# A two-helix minibinder on the surface of FlgB

The surface covered in this study was a largely helical face of FlgB, a flagellar basal body rod protein from Clostridia. It offered a strip of nonpolar side chains, bordered by acidic and basic groups and by a row of glutamines. The binder was a 63-residue miniprotein with two helices joined by an aspartate-rich loop.

Target sequence: MSWIDNNNILLSQKSLDYLWEKQRIISENIANNDTPGYKAKTISFEDQLRSNLEQFSNRPDASKNDIRKAILGSNMKIDVSNEESNRLDGNNVNLDVEEVELNRAQLQYQYQIFQINDQFSRIRAAIGK

Starting binder sequence: MSEERKERIKKRIKSIKELEGIVIKLAKKFEDEDDDDDDDVINYLKTLIDTLEVILDVLEKKL

Here is the predicted structure of the unmutated complex.
């Protein structure tokens, strides 16, 4: 019973919240592909997660609790992109890239939900249904 | 394919591979410990590896 407690749910929910917001931000960029002067928004979680985890990967005394806190303390960051564009209207949205990123985020979301459902199915079987 | 788009994809692949490397290292570290197998951190790290592999597969096919 403890192995299905809120810690596993909190970590999984963290990833789902990020992937949901990523899809929303990318959809907003796509919707503004024709808006003169629009600057695409970016969202990052993997870079902050990498930075927070990297400090522990080289420490032999790092604990699982350190890693849990690093994951839960990693927050998504929404920024306005300063990337250069060949567009004359000042808009820096790259529609082809945004569409690839949307498909990717949707696949990640589906995989994360599948993994969570599979974990719960195995837990139910172990409990004896 | 524009050189701009290709370079952005390569940067993304590099960033994801770096994260995956860190996550694999941590997962191996904790699996070598004498702890119980009912660990939320290890399960999260393993799920994250699977997710990152899907992302890499998609991105590498775009190059």
């Amino acid at each position: 019973m403890s192995w299905i407690d809120n810690n596993n749910i909190l970590l999984s929910q963290k990833s789902l919240d990020y992937l949901w917001e990523k899809q929303r931000i990318i959809s907003e960029n796509i919707a503004n592909n024709d808006t003169p002067g629009y600057k695409a928004k970016t969202i990052s979680f993997e870079d902050q997660l990498r930075s927070n985890l990297e400090q522990f990967s080289n420490r032999p005394d790092a604990s699982k609790n350190d890693i849990r806190k690093a994951i839960l303390g990693s927050n998504m960051k929404i920024d306005v992109s300063n990337e250069e564009s060949n567009r004359l209207d000042g808009n820096n949205v790259n529609l082809d890239v945004e569409e690839v990123e949307l498909n990717r985020a949707q696949l990640q979301y589906q995989y994360q939900i599948f993994q969570i459902n599979d974990q719960f199915s195995r837990i139910r079987a172990a409990i004896g249904k | 394919m524009s050189e701009e788009r290709k370079e952005r994809i390569k940067k993304r692949i590099k960033s994801i591979k770096e994260l995956e490397g860190i996550v694999i290292k941590l997962a191996k570290k904790f699996e070598d410990e004498d702890d119980d197998d009912d660990d939320d951190v290890i399960n999260y790290l393993k799920t994250l590896i699977d997710t990152l592999e899907v992302i890499l597969d998609v991105l590498e096919k775009k190059l």

All structures and binding outcomes described here were computed, and none was measured. Each variant was compared with its parent, the best design up to that point, and its replacements were carried forward only if it improved on that parent.

## Helix 1 of the binder

With E18R, predicted affinity stayed about level with that of the parent, the starting design. The replacement reversed a charge on helix 1, but neither sequence could be placed reliably on FlgB, so there were no contacts to compare. It was not kept.

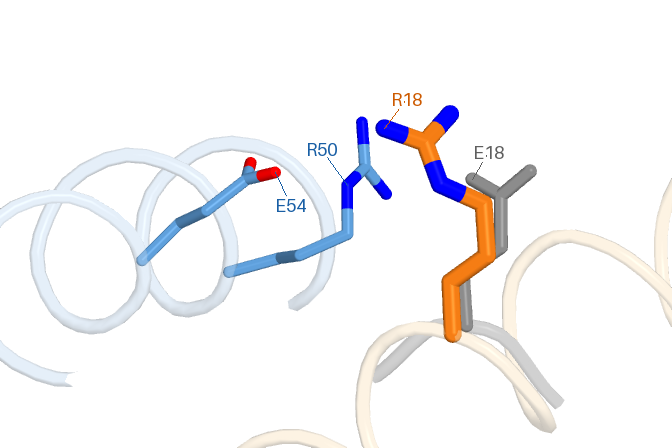
E18R near target R50 and E54, with the old side chain in gray, the new one in orange and target residues in blue. The close-ups each come from a single predicted structure, whose polar contacts are dashed; the text follows the consensus of the predictions, so the two can differ.

Modelling suggested that L26G hindered recognition of the target. Glycine removed a large nonpolar side chain from helix 1 and is itself a poor helix former. Either effect could have mattered, but the binding geometry was uncertain both before and after.

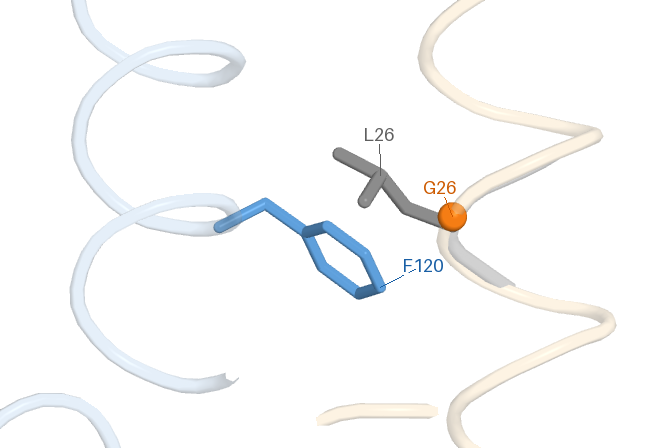
L26G with target F120, the old binder laid onto the new pose.

The R8N variant showed essentially unchanged predicted binding and was set aside. Exchanging a long cation on helix 1 for a short, neutral amide left the binder without a well-defined position on FlgB.

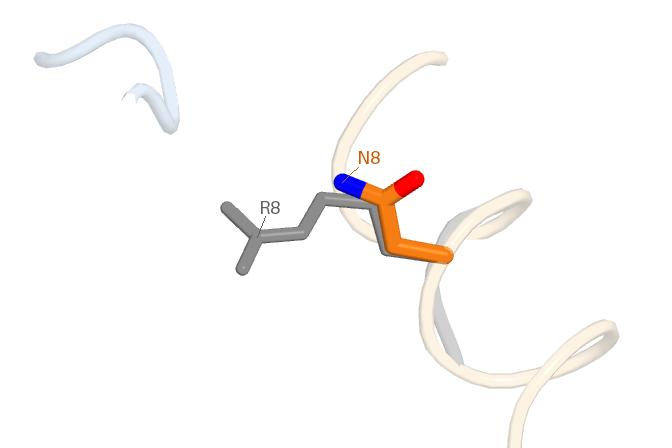
R8N, with the old binder laid onto the new pose and no target residue near enough to draw.

The binder bearing L26A was predicted to hold the target less well than the parent. Again there were no dependable contacts to explain the result. Alanine favors helices, however, so the losses with both alanine and glycine suggested that the nonpolar bulk of leucine mattered.

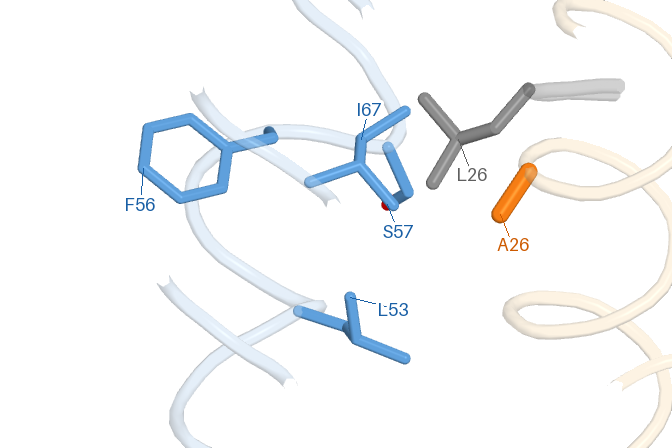
L26A among target L53, F56, S57 and I67.

## Helix 2 and the polar borders

The computed outcome of E18R/N43R/T51D was a large stabilization of the complex. Where the parent had no settled placement, this variant adopted a defined one. On helix 1, binder R18 formed a salt bridge with target E54 and lay against target R50, despite their like charges. On helix 2, binder R43 rested against target Q119 and hydrogen-bonded to it, close to the positive charge of target R122. Binder D51 made a hydrogen bond to target Q108.

Glutamine amides can both donate and accept hydrogen bonds, which makes them suitable partners for aspartate and arginine alike. E18R had not sufficed alone, but the gain could not be assigned to any single replacement. All three were carried forward in the new parent.

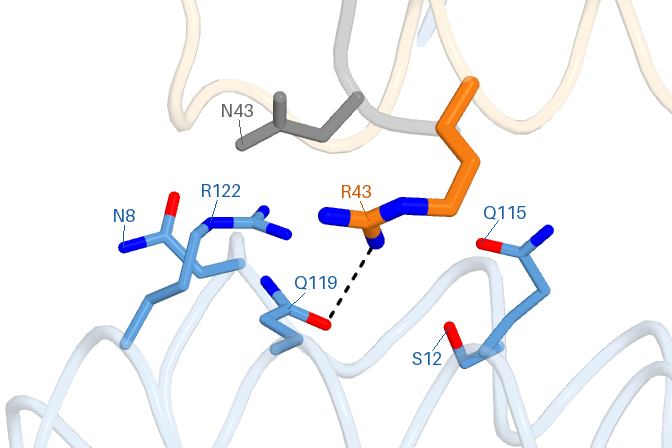
N43R with target N8, S12, Q115, Q119 and R122.

With Y44F, predicted affinity fell below that of the parent. The tyrosine on helix 2 had nestled against target L11 and I71, and phenylalanine kept these neighbors while adding target S15. Farther away, binder R12 and I16 lost their packing against target E46, as did binder F30 against target A62. Removing the hydroxyl may have shifted the seating of the whole binder, since the local contacts alone did not explain the loss.

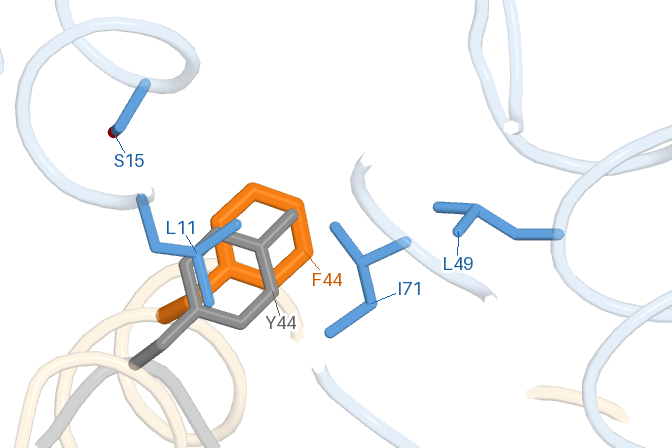
Y44F beside target L11, S15, L49 and I71.

Modelling suggested that D40E/Y44L/L48F severely hindered recognition. In the parent, binder D40 had touched target N8 and L11 and formed a salt bridge with target R68. Binder Y44 had met target L11 and I71, and binder L48 had leaned on target F45. The variant could no longer be placed with confidence. Because it preserved the charge and broadly nonpolar character of this part of helix 2, side-chain length and shape were the likely issue, though the individual effects were not separated.

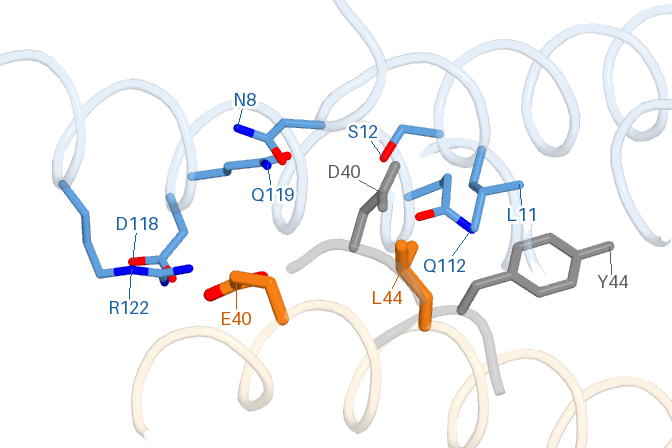
D40E and Y44L laid onto the parent's pose, with target residues including N8, L11, S12 and R122.

The V54G variant showed about the same predicted binding as the parent. The valine on helix 2 had only grazed target R104, and glycine made similarly marginal contact with target E101 and R104. Binder D51 gained a salt bridge to target K22, without a net benefit. The valine side chain appeared to contribute little, but with no improvement from its removal, it stayed.

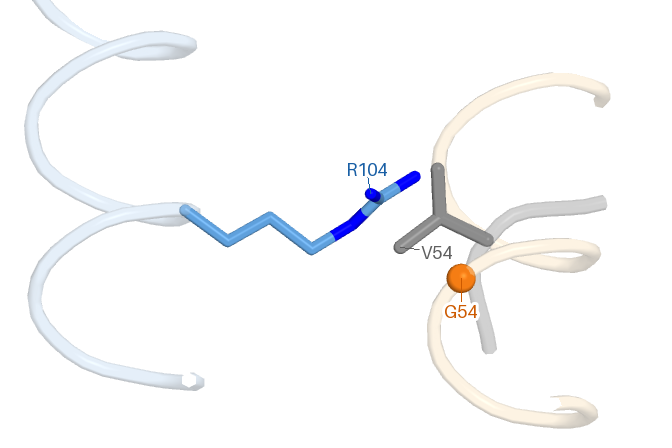
V54G next to target R104.

The binder bearing T47N was predicted to hold the target better than the parent. Threonine at this helix 2 position had scarcely reached target Q112, whereas asparagine packed against it and hydrogen-bonded to target Q115. Its amide extends farther from the backbone than the threonine hydroxyl, which probably helped it engage the glutamine row.

Elsewhere, binder Y44 gained contact with target S15 and binder V58 with target E101, while binder K25 gave up hydrogen bonds to target N58 and the backbone of target S57. T47N joined E18R/N43R/T51D in the new parent.

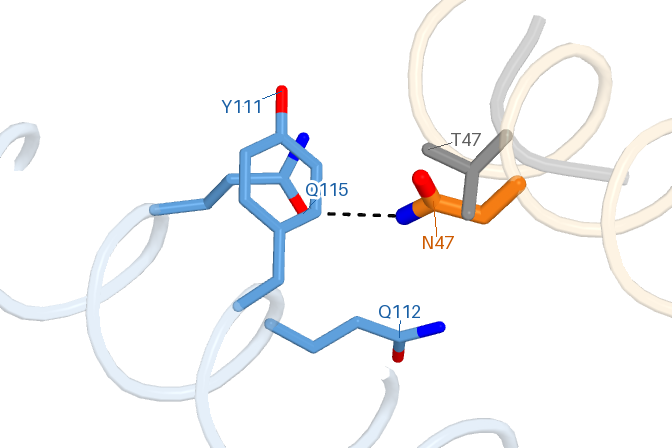
T47N with target Y111, Q112 and Q115.

## Along helix 1 and into the connecting loop

The computed outcome of K25R/L26R/R43K was a large destabilization of the complex. Binder K25 had only brushed target S57, but binder L26 had packed against target I67. On helix 2, binder R43 had lain along target Q115 and hydrogen-bonded to target Q119. No reliable arrangement remained in the variant. A charge facing the target's isoleucine was a plausible cause, consistent with the earlier losses on replacing L26, although the other replacements could also have contributed.

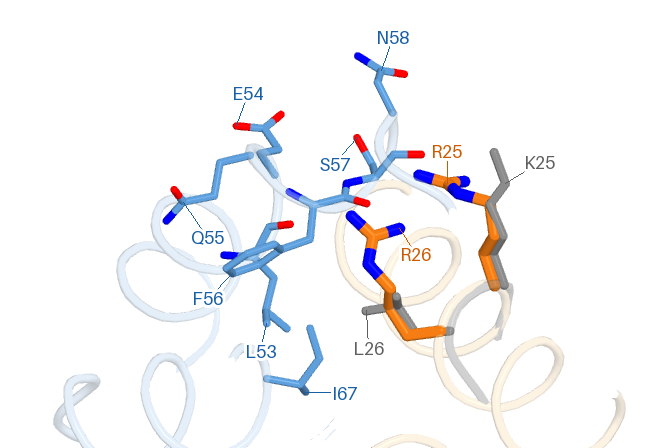
L26R and K25R laid onto the parent's pose, with target residues including L53, F56, S57 and I67.

With R12E, predicted affinity dropped far below that of the parent. The arginine on helix 1 had lain against target E46 and formed a salt bridge with it. Glutamate would turn that attraction into repulsion, a likely reason why the variant had no well-defined binding mode.

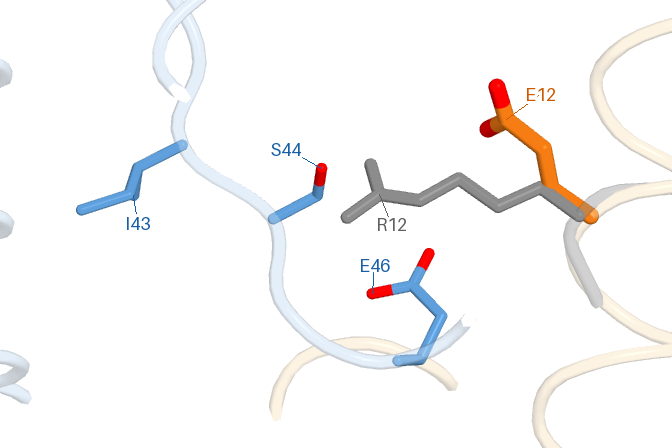
R12E laid onto the parent's pose, beside target I43, S44 and E46.

Modelling suggested that R5F greatly hindered recognition. Near the start of helix 1, binder R5 had paired with E83 in a target loop. A phenyl ring offers bulk but cannot form a salt bridge, and the binder's placement became uncertain. The ion pair may have helped to secure this end of the helix.

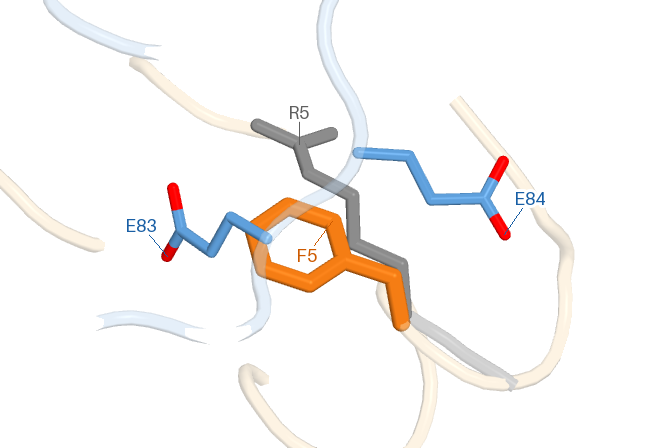
R5F laid onto the parent's pose, near target E83 and E84.

The F30E variant showed sharply reduced predicted binding. Toward the other end of helix 1, binder F30 had rested on target S63, K64 and I67, whereas the glutamate variant found no dependable fit. Although a carboxylate might have paired with the target's lysine, the site seemed to favor a broad nonpolar face against the isoleucine and the lysine's hydrocarbon stem.

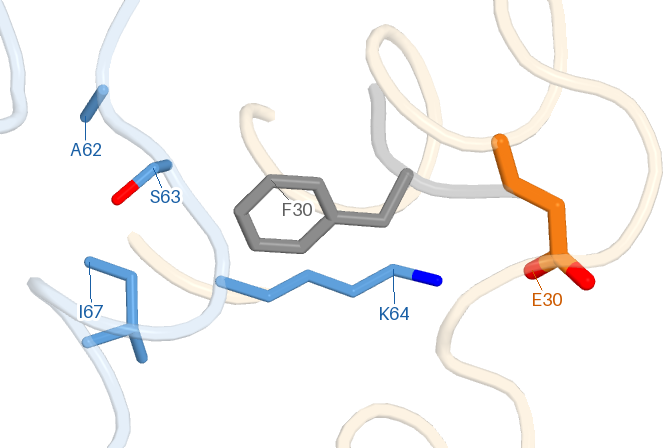
F30E laid onto the parent's pose, with target A62, S63, K64 and I67.

The binder bearing K29S/D34P/D57N was predicted to hold the target far less well than the parent. Binder K29 on helix 1 had contacted target P60 and hydrogen-bonded to the backbone of target A62. Binder D34 in the loop had formed a close-packed salt bridge with target K64, and binder D57 on helix 2 had paired with target R104. The variant, which lacked a trustworthy pose, had lost the lysine's reach and both acidic groups, and proline may also have reshaped the loop. These effects could not be disentangled.

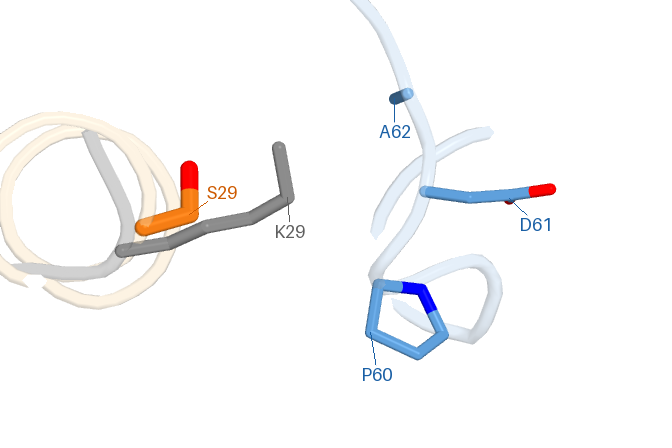
K29S laid onto the parent's pose, near target P60, D61 and A62.

The computed outcome of K25Q/D38Q/D57S was a much less stable complex. Binder K25 had made only glancing contact with target S57, while binder D38 in the loop and D57 on helix 2 had formed salt bridges with target R122 and R104, respectively. With neutral side chains at these positions, no clear binding geometry emerged. Loss of the ion pairs was a reasonable explanation, but although this variant and the preceding one both lacked D57, neither isolated its role.

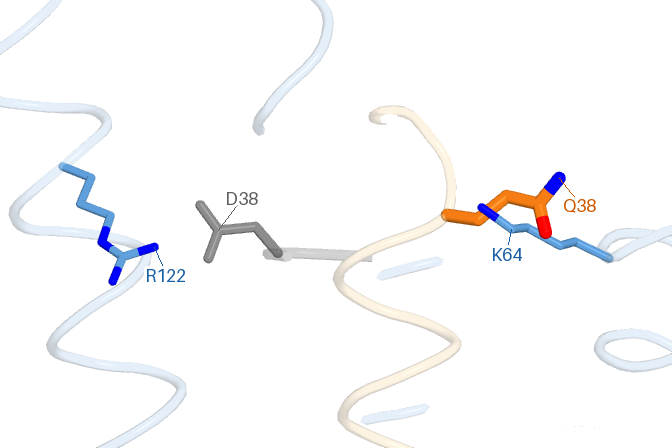
D38Q laid onto the parent's pose, with target K64 and R122.

With L19V, predicted affinity was greatly diminished relative to the parent. In the middle of helix 1, the leucine had fitted against target E46, L49 and R50, and the valine variant could not be positioned reliably. Valine is also nonpolar, but it is shorter, branches next to the backbone and is less favorable in a helix. Hydrophobicity alone was apparently not enough here.

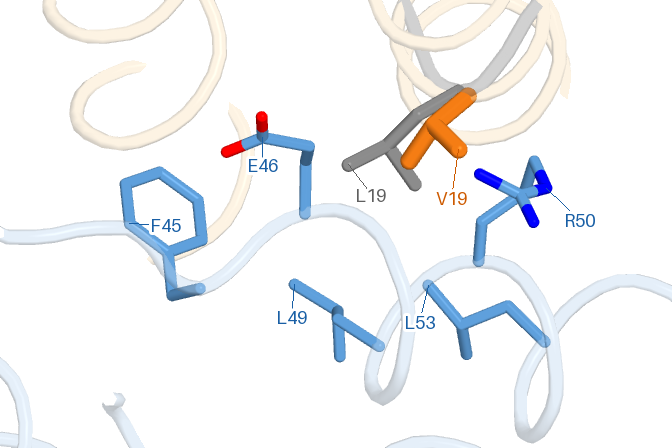
L19V laid onto the parent's pose, among target F45, E46, L49, R50 and L53.

Modelling suggested that K29A strongly impaired recognition. The binder's lysine had lain against target P60 and hydrogen-bonded to the backbone of target A62. Alanine has neither the long stem nor the terminal amino group, and the variant lost its defined placement. This single replacement pointed to a need for the lysine, and suggested that K29S could have contributed to the earlier loss.

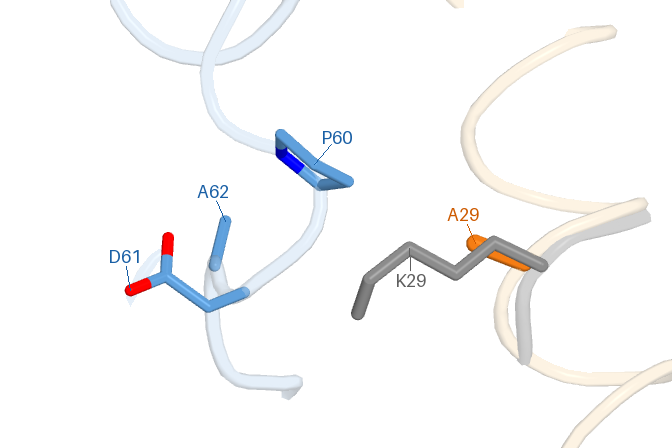
K29A laid onto the parent's pose, beside target P60, D61 and A62.

## The interface as a whole

The best design was E18R/N43R/T47N/T51D. It was predicted to bind far better than the starting design, and its interface was modelled with confidence.

Final binder sequence: MSEERKERIKKRIKSIKRLEGIVIKLAKKFEDEDDDDDDDVIRYLKNLIDDLEVILDVLEKKL

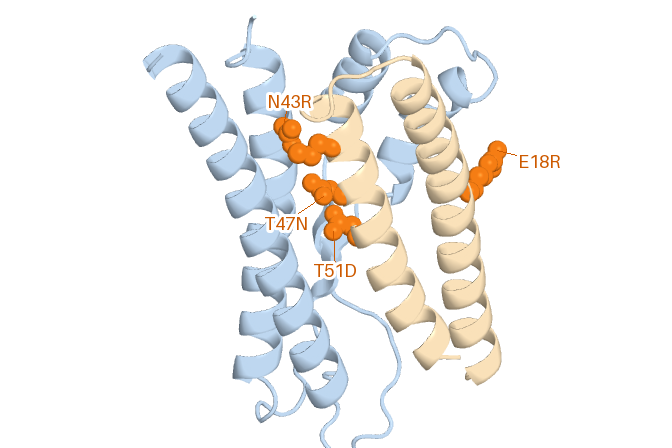
The whole final complex, with the target in pale blue, the binder in pale orange and side chains that differ from the start as orange spheres.

The predictions favored a nonpolar center with side chains of the appropriate size and shape. On helix 1, this meant leucine at binder position 19 against target L49, with leucine at 26 and phenylalanine at 30 against target I67. On helix 2, tyrosine was preferred to phenylalanine at 44, facing target L11 and I71. Binder L48, L52 and I55 covered target F45, although none was tested alone. Binder position 54 tolerated the loss of its side chain.

Around this center, the predictions favored polar groups matched to their local partners. Binder arginines at 5 and 12 met target E46 and E83 in reverse order along the chain, and lysine at 29 reached the backbone of a target loop. An amide at binder position 47 suited the glutamine row. Support for binder R18 opposite target E54, for binder R43 and D51 along the glutamines, and for binder aspartates at 34, 38, 40 and 57 opposite the target's basic residues came only from contacts and combined replacements. The changes to avoid, according to the models, were shortening the central leucines, putting charge into the nonpolar contacts, and removing or reversing the charged groups that engaged FlgB around them.